Biochemist: The target is an XRE family transcriptional regulator: MPGTINLNLIKQLRSKKGFTYGDMASALGLKEPEKYYRREQGKYRFQATELPPLAKKLGIPIEKIFK

The starting antibody Fv, numbered sequentially along its heavy (H:) and light (L:) chains, is: VH: QVQLVQSGAEVKKPGASVKVSCKASGYTFTDDAINWVRQAPRQGLEWMGIIEPLDGYTKYAQKFKDRVTMTRDTSTSTVYMELSSLRSEDTAVYYCARDLVNDNDESYMDYWGQGTLVTVSS VL: DIVMTQTPLSLSVTPGQPASISCRSSESLLDEDGDIALYWYLHKPGQPPQLLIYLASKRLSGVPDRFSGSGSGTDFTLKISRVEAEDVGVYYCMQDSKFPPTFGGGTKVEIK

A model of the two together, with the target as the first chain:
Amino acid sequence: MPGTINLNLIKQLRSKKGFTYGDMASALGLKEPEKYYRREQGKYRFQATELPPLAKKLGIPIEKIFK
Amino acid sequence: QVQLVQSGAEVKKPGASVKVSCKASGYTFTDDAINWVRQAPRQGLEWMGIIEPLDGYTKYAQKFKDRVTMTRDTSTSTVYMELSSLRSEDTAVYYCARDLVNDNDESYMDYWGQGTLVTVSS
Amino acid sequence: DIVMTQTPLSLSVTPGQPASISCRSSESLLDEDGDIALYWYLHKPGQPPQLLIYLASKRLSGVPDRFSGSGSGTDFTLKISRVEAEDVGVYYCMQDSKFPPTFGGGTKVEIK
């Protein structure tokens, strides 16, 4: 199956590590915390270039981002 | 068998506050955000705000920002919407709605509560 | 806030005939990511709103295939290929591409 982002895992890891939406936006090179929140909310897609820094910030292998 | 069950109708005087509850069942409560939407008599739908049950994060429409507070209790799988400084124009049916993220990471409000009529009258 | 303008305000339709509802946004809903969070709801008397279409054109599971959504940018359309008695109610478009989410004013659909 093509990989779909595991948004629930991302939410849980971010919350567990205590990262704000601003922390995550900075890690992904997004200018505003709201742009990260909307991605985690499933209203915007994460871009392919954002996935490696997302995985690094959350401390997981990139393949674990996918369902 | 997802259900969102809201508290009963309320009658309030201007200047009072109302707190409407929305109890979720049939899914993992902390997985999905809850929106609040209202509809005044003979009016359209109006989005008020959203709460993330996992960490309590909230975001409100600017119109309501100073008067609305959304909270949750994860032990009872319940969200609350409190609207203060009520006016007659706040008379409306208030809905909670689950914002599901589907298997393709697409989100939408799929399940709605039955609605709670709040009447504000002097 | 993005204003969503629906036309017509009401429709009176002979059963079995098509219906078309227009929704226009005050600014483009196409964002830098290429997604359009545009939704269509049906609000029947005595029931909460029910979702029909998400992401402009995707039909929610269980929604009859006589409902279809289309459009991009600022112009969106909901079509019902053959209106049935159960389709009566007020139809709302909603955008969630740009905060805050906003609804159109509604289109009442009735049977002649």

Structural biologist: Every structure and binding effect here comes from computation rather than measurement.

Biochemist: What happens with phenylalanine in place of H:Tyr57 and glutamate in place of L:Asp96?

Structural biologist: Predicted affinity decreases sharply. H:Tyr57, in CDR-H2, rests against target Tyr21 and Tyr37, while L:Asp96, in CDR-L3, forms salt bridges with target Arg38 and Lys43. Both substitutions are conservative, yet the variant has no reliable pose, and their effects can't be separated.

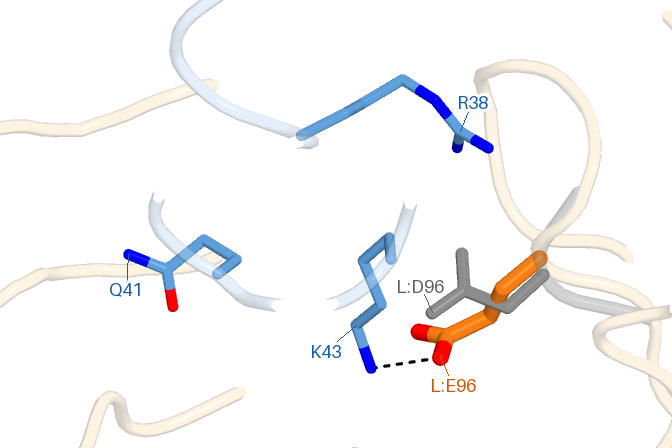
Glutamate in place of L:Asp96, with the old side chain gray, the new one orange, and target Arg38, Gln41 and Lys43 blue. Dashes in these pictures mark polar contacts in a single prediction; only those that persist from model to model count as bonds in the text.

Biochemist: And leucine in place of L:Ala37?

Structural biologist: That variant is predicted to bind more tightly and becomes the working design. The CDR-L1 alanine has no steady target contact, whereas leucine reaches target Lys43. Packing against lysine's long hydrocarbon stem may outweigh losses elsewhere, including L:Tyr39's hydrogen bond to that same residue.

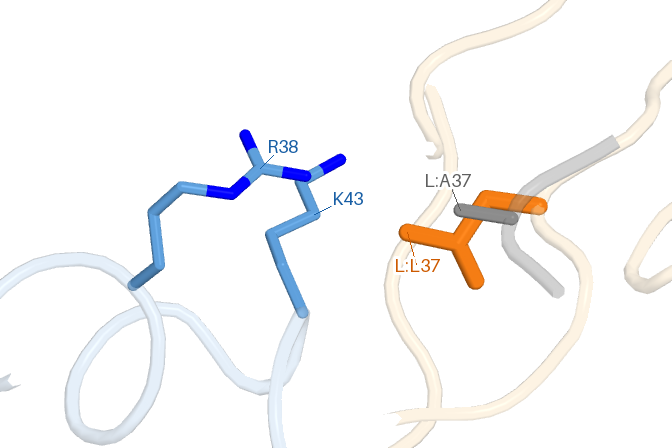
Leucine in place of L:Ala37, with target Arg38 and Lys43.

Biochemist: What about leucine in place of L:Asp33?

Structural biologist: The modelled interaction gets much weaker. This CDR-L1 aspartate pairs with target Lys35 and Arg39, lies against Tyr44 and shares a backbone hydrogen bond with Arg45. Leucine cannot form the salt bridges, which may be why no convincing complex emerges.

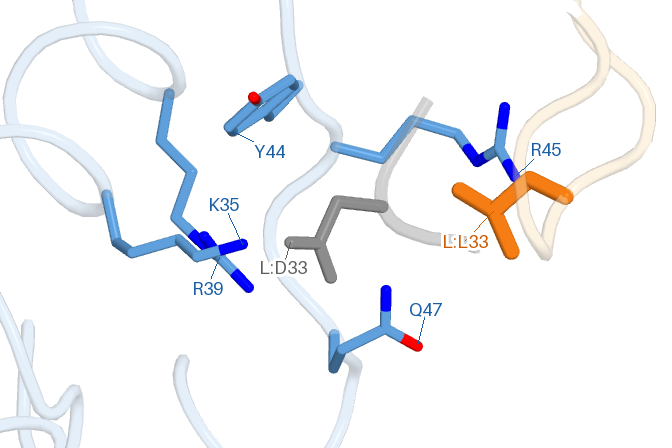
Leucine in place of L:Asp33, overlaid on the earlier pose with target Lys35, Arg39 and Tyr44.

Biochemist: The next step puts tyrosine in place of H:Asp55 and tryptophan in place of L:Asp96.

Structural biologist: Predicted affinity decreases steeply. H:Asp55, in CDR-H2, pairs with target Arg14, and L:Asp96 with target Arg38 and Lys43. Both substitutions trade charge for aromatic bulk, so either could be responsible, and the resulting pose is uncertain.

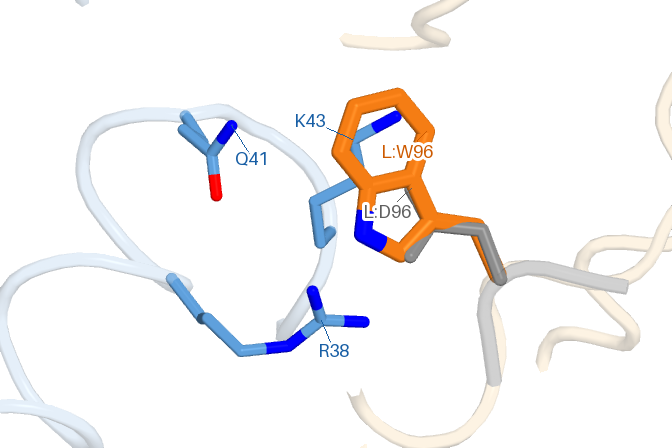
Tryptophan in place of L:Asp96, overlaid on the earlier pose with target Arg38 and Lys43.

Biochemist: How does arginine in place of H:Val101 fare?

Structural biologist: Predicted affinity is essentially unchanged, so valine stays. From CDR-H3, valine only grazes target Leu7 and Gln41; arginine packs against both and hydrogen-bonds to Asn8. However, H:Lys59 loses its salt bridge to target Glu34 and H:Asp105 loses hold of target Ile5, so gains and losses may cancel.

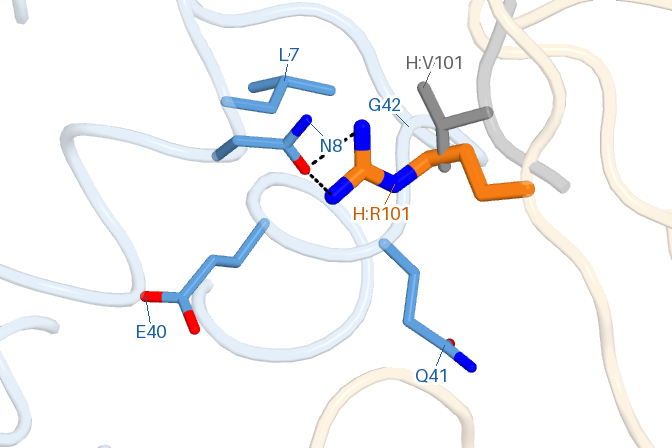
Arginine in place of H:Val101, with target Leu7, Asn8 and Gln41.

Biochemist: And aspartate in place of H:Tyr57?

Structural biologist: It is predicted to bind more weakly. Aspartate hydrogen-bonds to target Tyr21 but gives up the ring's packing against Tyr21 and Tyr37, apparently a poor exchange. The H:Lys59 salt bridge and the packing by H:Asp105 also disappear.

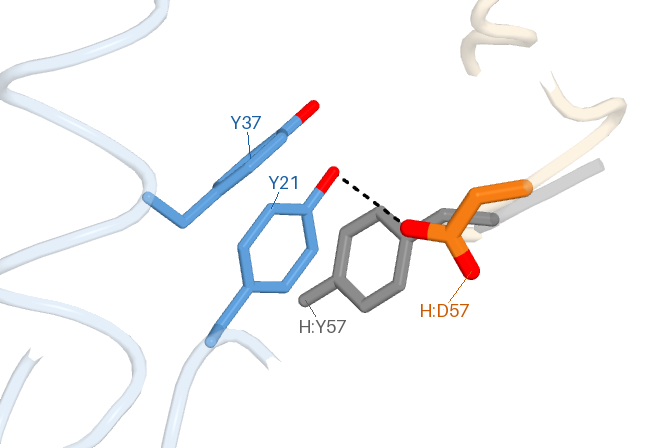
Aspartate in place of H:Tyr57, with target Tyr21 and Tyr37.

Biochemist: What does methionine in place of L:Asp31 do?

Structural biologist: The modelled interaction gets far weaker, with no dependable pose. This CDR-L1 aspartate only brushes target Tyr44, so its direct contacts don't explain a loss that large.

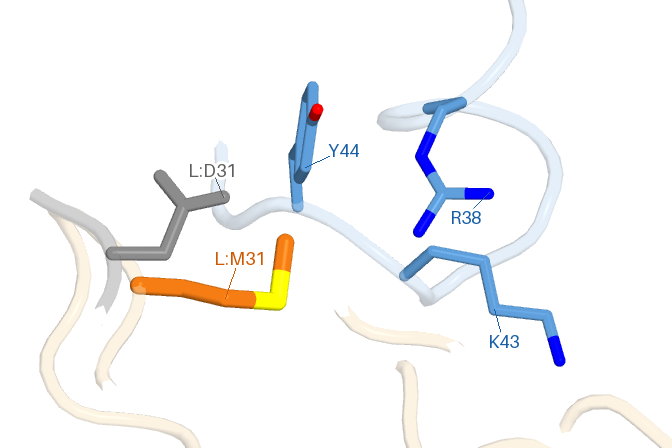
Methionine in place of L:Asp31, overlaid on the earlier pose with target Arg38, Lys43 and Tyr44.

Biochemist: How about glycine in place of H:Asp105?

Structural biologist: Predicted affinity increases, and glycine joins the working design. The CDR-H3 aspartate hydrogen-bonds to the backbone of target Ile5 and packs against Ile5 and Leu7, while glycine merely skims Thr4 and Gly42. Those local contacts don't explain the gain. Removing a charge from nonpolar surroundings may help, as may a new hydrogen bond from L:Asp31 to target Tyr44.

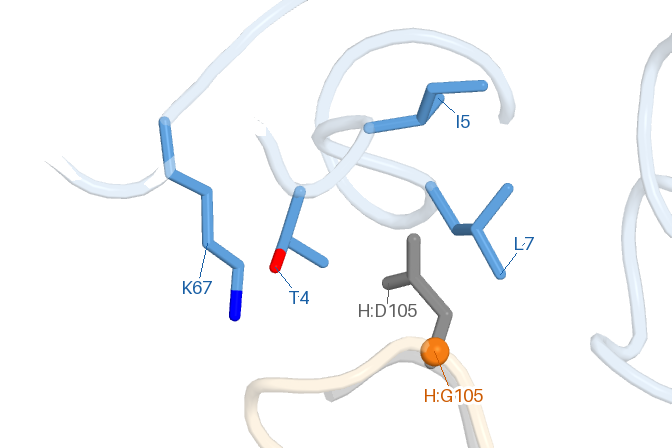
Glycine in place of H:Asp105, with target Thr4, Ile5 and Leu7.

Biochemist: In the same loop, what about proline in place of H:Asp103?

Structural biologist: The variant is predicted to bind more weakly. Aspartate makes a salt bridge to target Lys67 and, through its backbone, a hydrogen bond to Thr4. Proline, lacking both charge and a backbone NH, hardly reaches either. L:Asp31 also loses contact with target Tyr44.

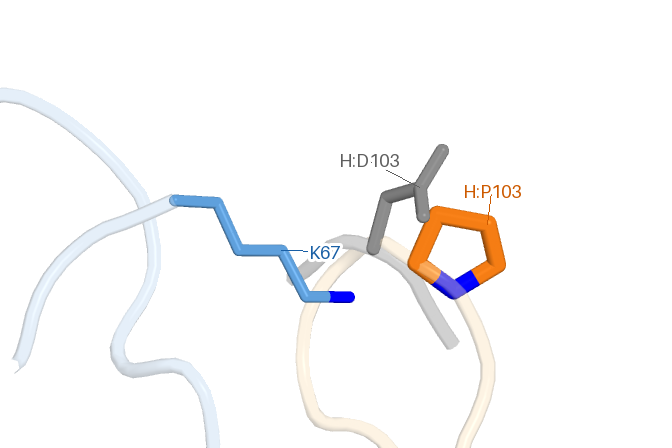
Proline in place of H:Asp103, with target Lys67.

Biochemist: Next come leucine in place of H:Asp31 and tryptophan in place of H:Leu54.

Structural biologist: Predicted affinity decreases greatly. H:Asp31, in CDR-H1, touches target Asn8 and hydrogen-bonds through its backbone to Lys11. H:Leu54, in CDR-H2, nestles against the target's helical Lys11, Gln12 and Ser15. Tryptophan might crowd that helix, but the pose is unreliable and neither substitution appears alone.

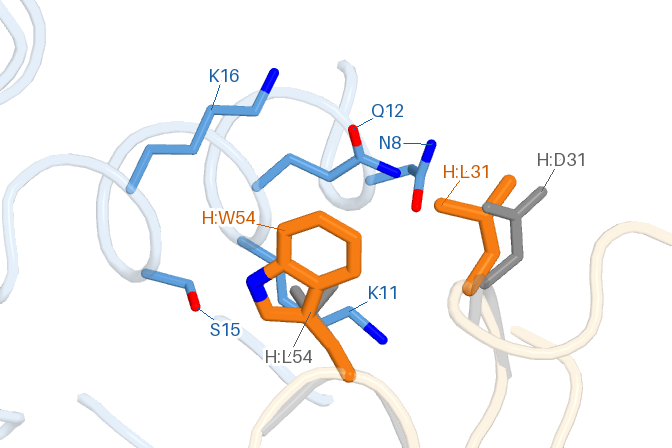
Leucine in place of H:Asp31 and tryptophan in place of H:Leu54, overlaid on the earlier pose with target Asn8, Lys11, Gln12 and Ser15.

Biochemist: What follows from serine in place of L:Asp33?

Structural biologist: A much weaker modelled interaction. Serine sits against target Tyr44 and Arg45, but the salt bridges to Lys35 and Arg39 vanish. Elsewhere, L:Ser97 gains a hydrogen bond while H:Asp103, H:Ser107 and L:Asp31 lose theirs. Being small and polar seems insufficient here.

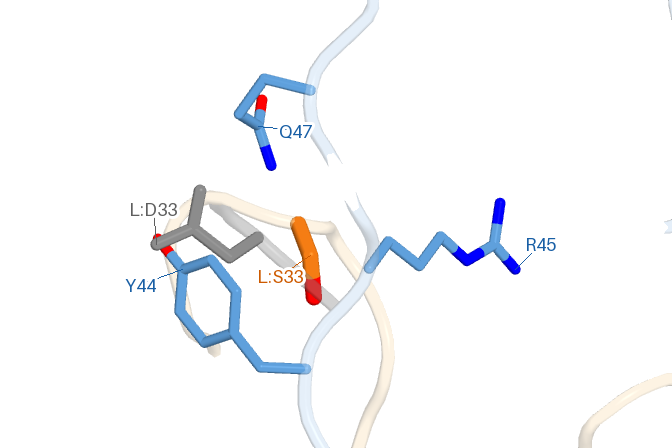
Serine in place of L:Asp33, with target Tyr44 and Arg45 and the old binder overlaid on the new pose.

Biochemist: And threonine in place of H:Glu52?

Structural biologist: This one is predicted to bind far more weakly, and its placement is uncertain. The CDR-H2 glutamate forms a salt bridge with target Lys11, and both hydrogen-bonds to and leans on Tyr37. Threonine, neutral and shorter, probably cannot serve both partners.

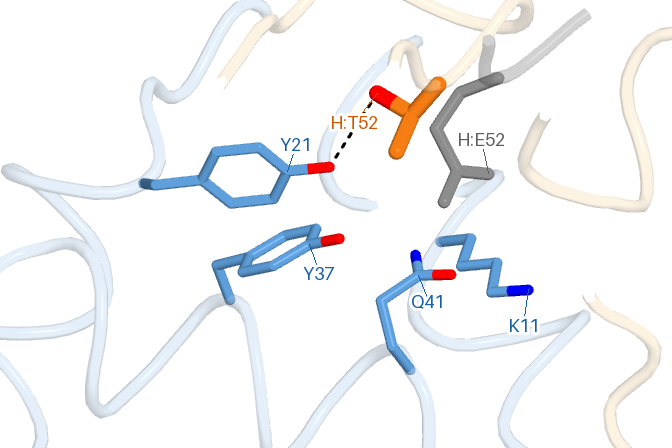
Threonine in place of H:Glu52, with target Lys11 and Tyr37.

Biochemist: What about tyrosine in place of L:Asp96?

Structural biologist: Predicted affinity decreases sharply, leaving no trustworthy pose. Tyrosine cannot replace the salt bridges to target Arg38 and Lys43. The glutamate and tryptophan variants also fit a need for a short acid here, though each carries a second substitution.

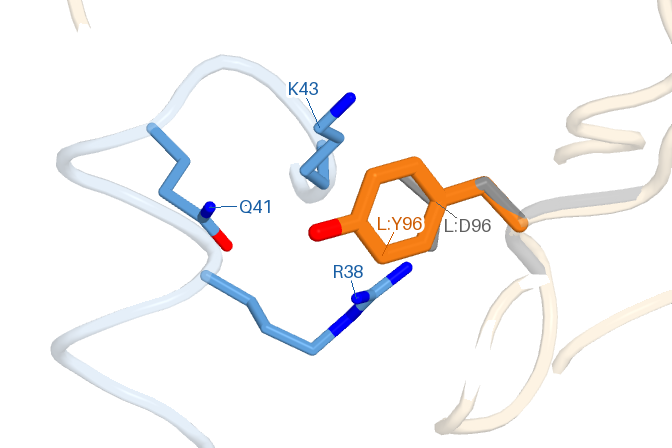
Tyrosine in place of L:Asp96, overlaid on the earlier pose with target Arg38 and Lys43.

Biochemist: How does aspartate in place of H:Glu52 do?

Structural biologist: The modelled interaction gets much weaker. Aspartate keeps the salt bridge to target Lys11 but loses the hydrogen bond and packing with Tyr37. Together with threonine, this suggests that glutamate's reach matters and charge alone isn't enough.

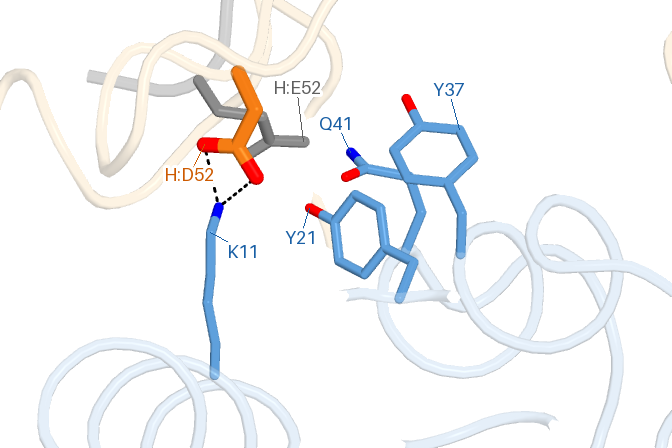
Aspartate in place of H:Glu52, with target Lys11 and Tyr37.

Biochemist: The next step combines proline in place of H:Asp103 with asparagine in place of H:Gly105.

Structural biologist: The pair is predicted to bind more tightly, and both enter the working design. Proline again gives up the bonds to target Thr4 and Lys67. Where glycine makes little contact, asparagine packs against target Thr4 and Leu7 and hydrogen-bonds to the Ile5 backbone, without aspartate's charge. Since proline alone is unfavorable, asparagine appears to drive the gain, though the two may cooperate.

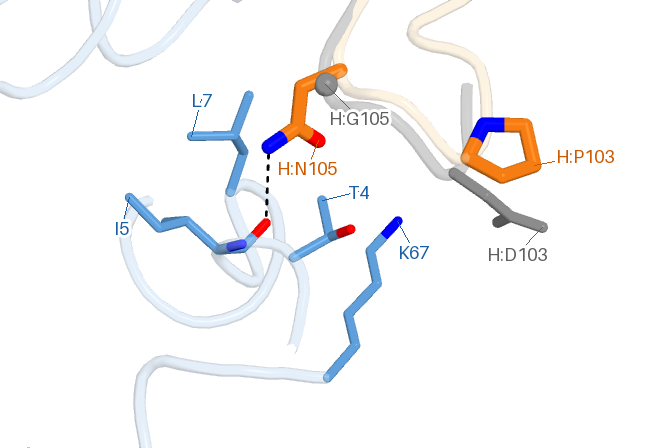
Proline in place of H:Asp103 and asparagine in place of H:Gly105, with target Thr4, Ile5, Leu7 and Lys67.

Biochemist: And methionine in place of H:Asn105?

Structural biologist: Predicted affinity decreases. Methionine covers target Thr4, Ile5 and Leu7, but its side chain cannot donate asparagine's hydrogen bond to the backbone. That may contribute, along with H:Glu52 losing its salt bridge to target Lys11 and H:Ser107 its packing against target Lys43.

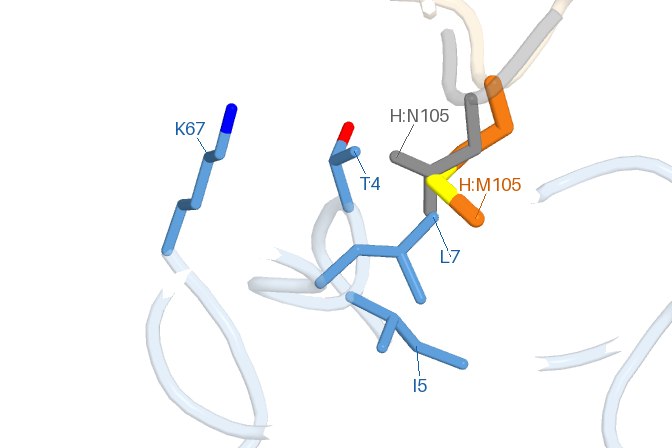
Methionine in place of H:Asn105, with target Thr4, Ile5 and Leu7.

Biochemist: What happens with glutamine in place of L:Asp33?

Structural biologist: The modelled interaction gets weaker. Glutamine lies against target Tyr44 and Arg45 and hydrogen-bonds with Arg45, but lacks the salt bridges to Lys35 and Arg39. Lost charge is the likely problem it shares with leucine and serine, and its hydrogen bonds may soften the cost.

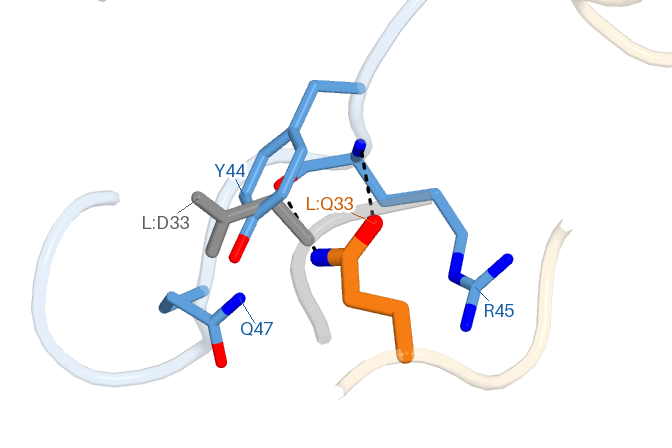
Glutamine in place of L:Asp33, with target Tyr44 and Arg45 and the old binder overlaid on the new pose.

Biochemist: What does aspartate in place of H:Tyr57 do in this working design?

Structural biologist: It is predicted to bind much more weakly. Aspartate still touches target Tyr21, now without a hydrogen bond, and loses Tyr37. In both backgrounds, the ring's broad contact seems hard to replace.

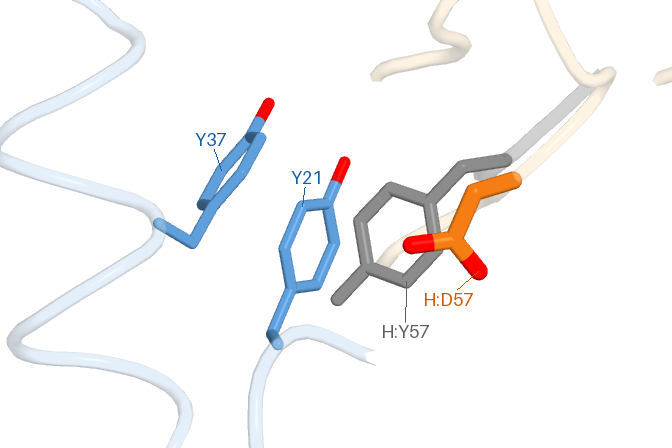
Aspartate in place of H:Tyr57, with target Tyr21 and Tyr37.

Biochemist: Which design comes out best overall?

Structural biologist: The one with leucine in place of L:Ala37, proline in place of H:Asp103 and asparagine in place of H:Asp105. It has a confidently modelled interface and is predicted to bind far more tightly than the start.

Its sequence is: VH: QVQLVQSGAEVKKPGASVKVSCKASGYTFTDDAINWVRQAPRQGLEWMGIIEPLDGYTKYAQKFKDRVTMTRDTSTSTVYMELSSLRSEDTAVYYCARDLVNPNNESYMDYWGQGTLVTVSS VL: DIVMTQTPLSLSVTPGQPASISCRSSESLLDEDGDILLYWYLHKPGQPPQLLIYLASKRLSGVPDRFSGSGSGTDFTLKISRVEAEDVGVYYCMQDSKFPPTFGGGTKVEIK

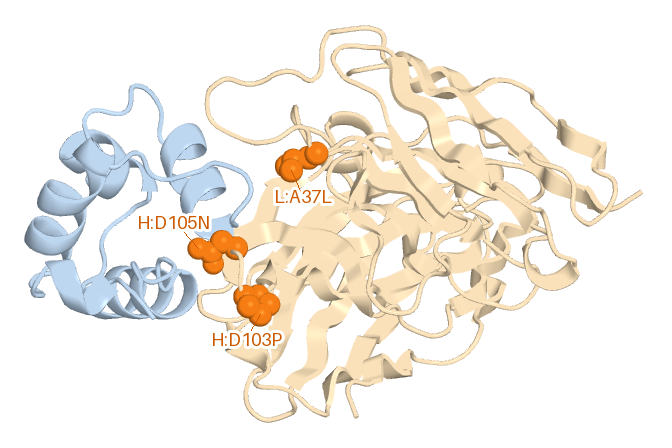
The whole final complex, with the target pale blue, the binder pale orange and side chains that differ from the start as orange spheres.

Biochemist: So what does this target want from a binder?

Structural biologist: The predictions favor acids of suitable length facing its basic residues: L:Asp33 for target Lys35 and Arg39, L:Asp96 for target Arg38 and Lys43, and the longer H:Glu52 for target Lys11 and nearby Tyr37. H:Asp55, H:Asp99 and L:Asp35 add salt bridges, though no step isolates their value.

Around those charges, they favor H:Tyr57's ring against the target's tyrosines, L:Leu37 against target Lys43, and a neutral hydrogen-bond donor, H:Asn105 alongside H:Pro103, facing the target's Ile5 backbone. They argue against neutralizing L:Asp33 or L:Asp96, shortening H:Glu52, making L:Asp31 hydrophobic, or trading H:Tyr57's ring for a small acid.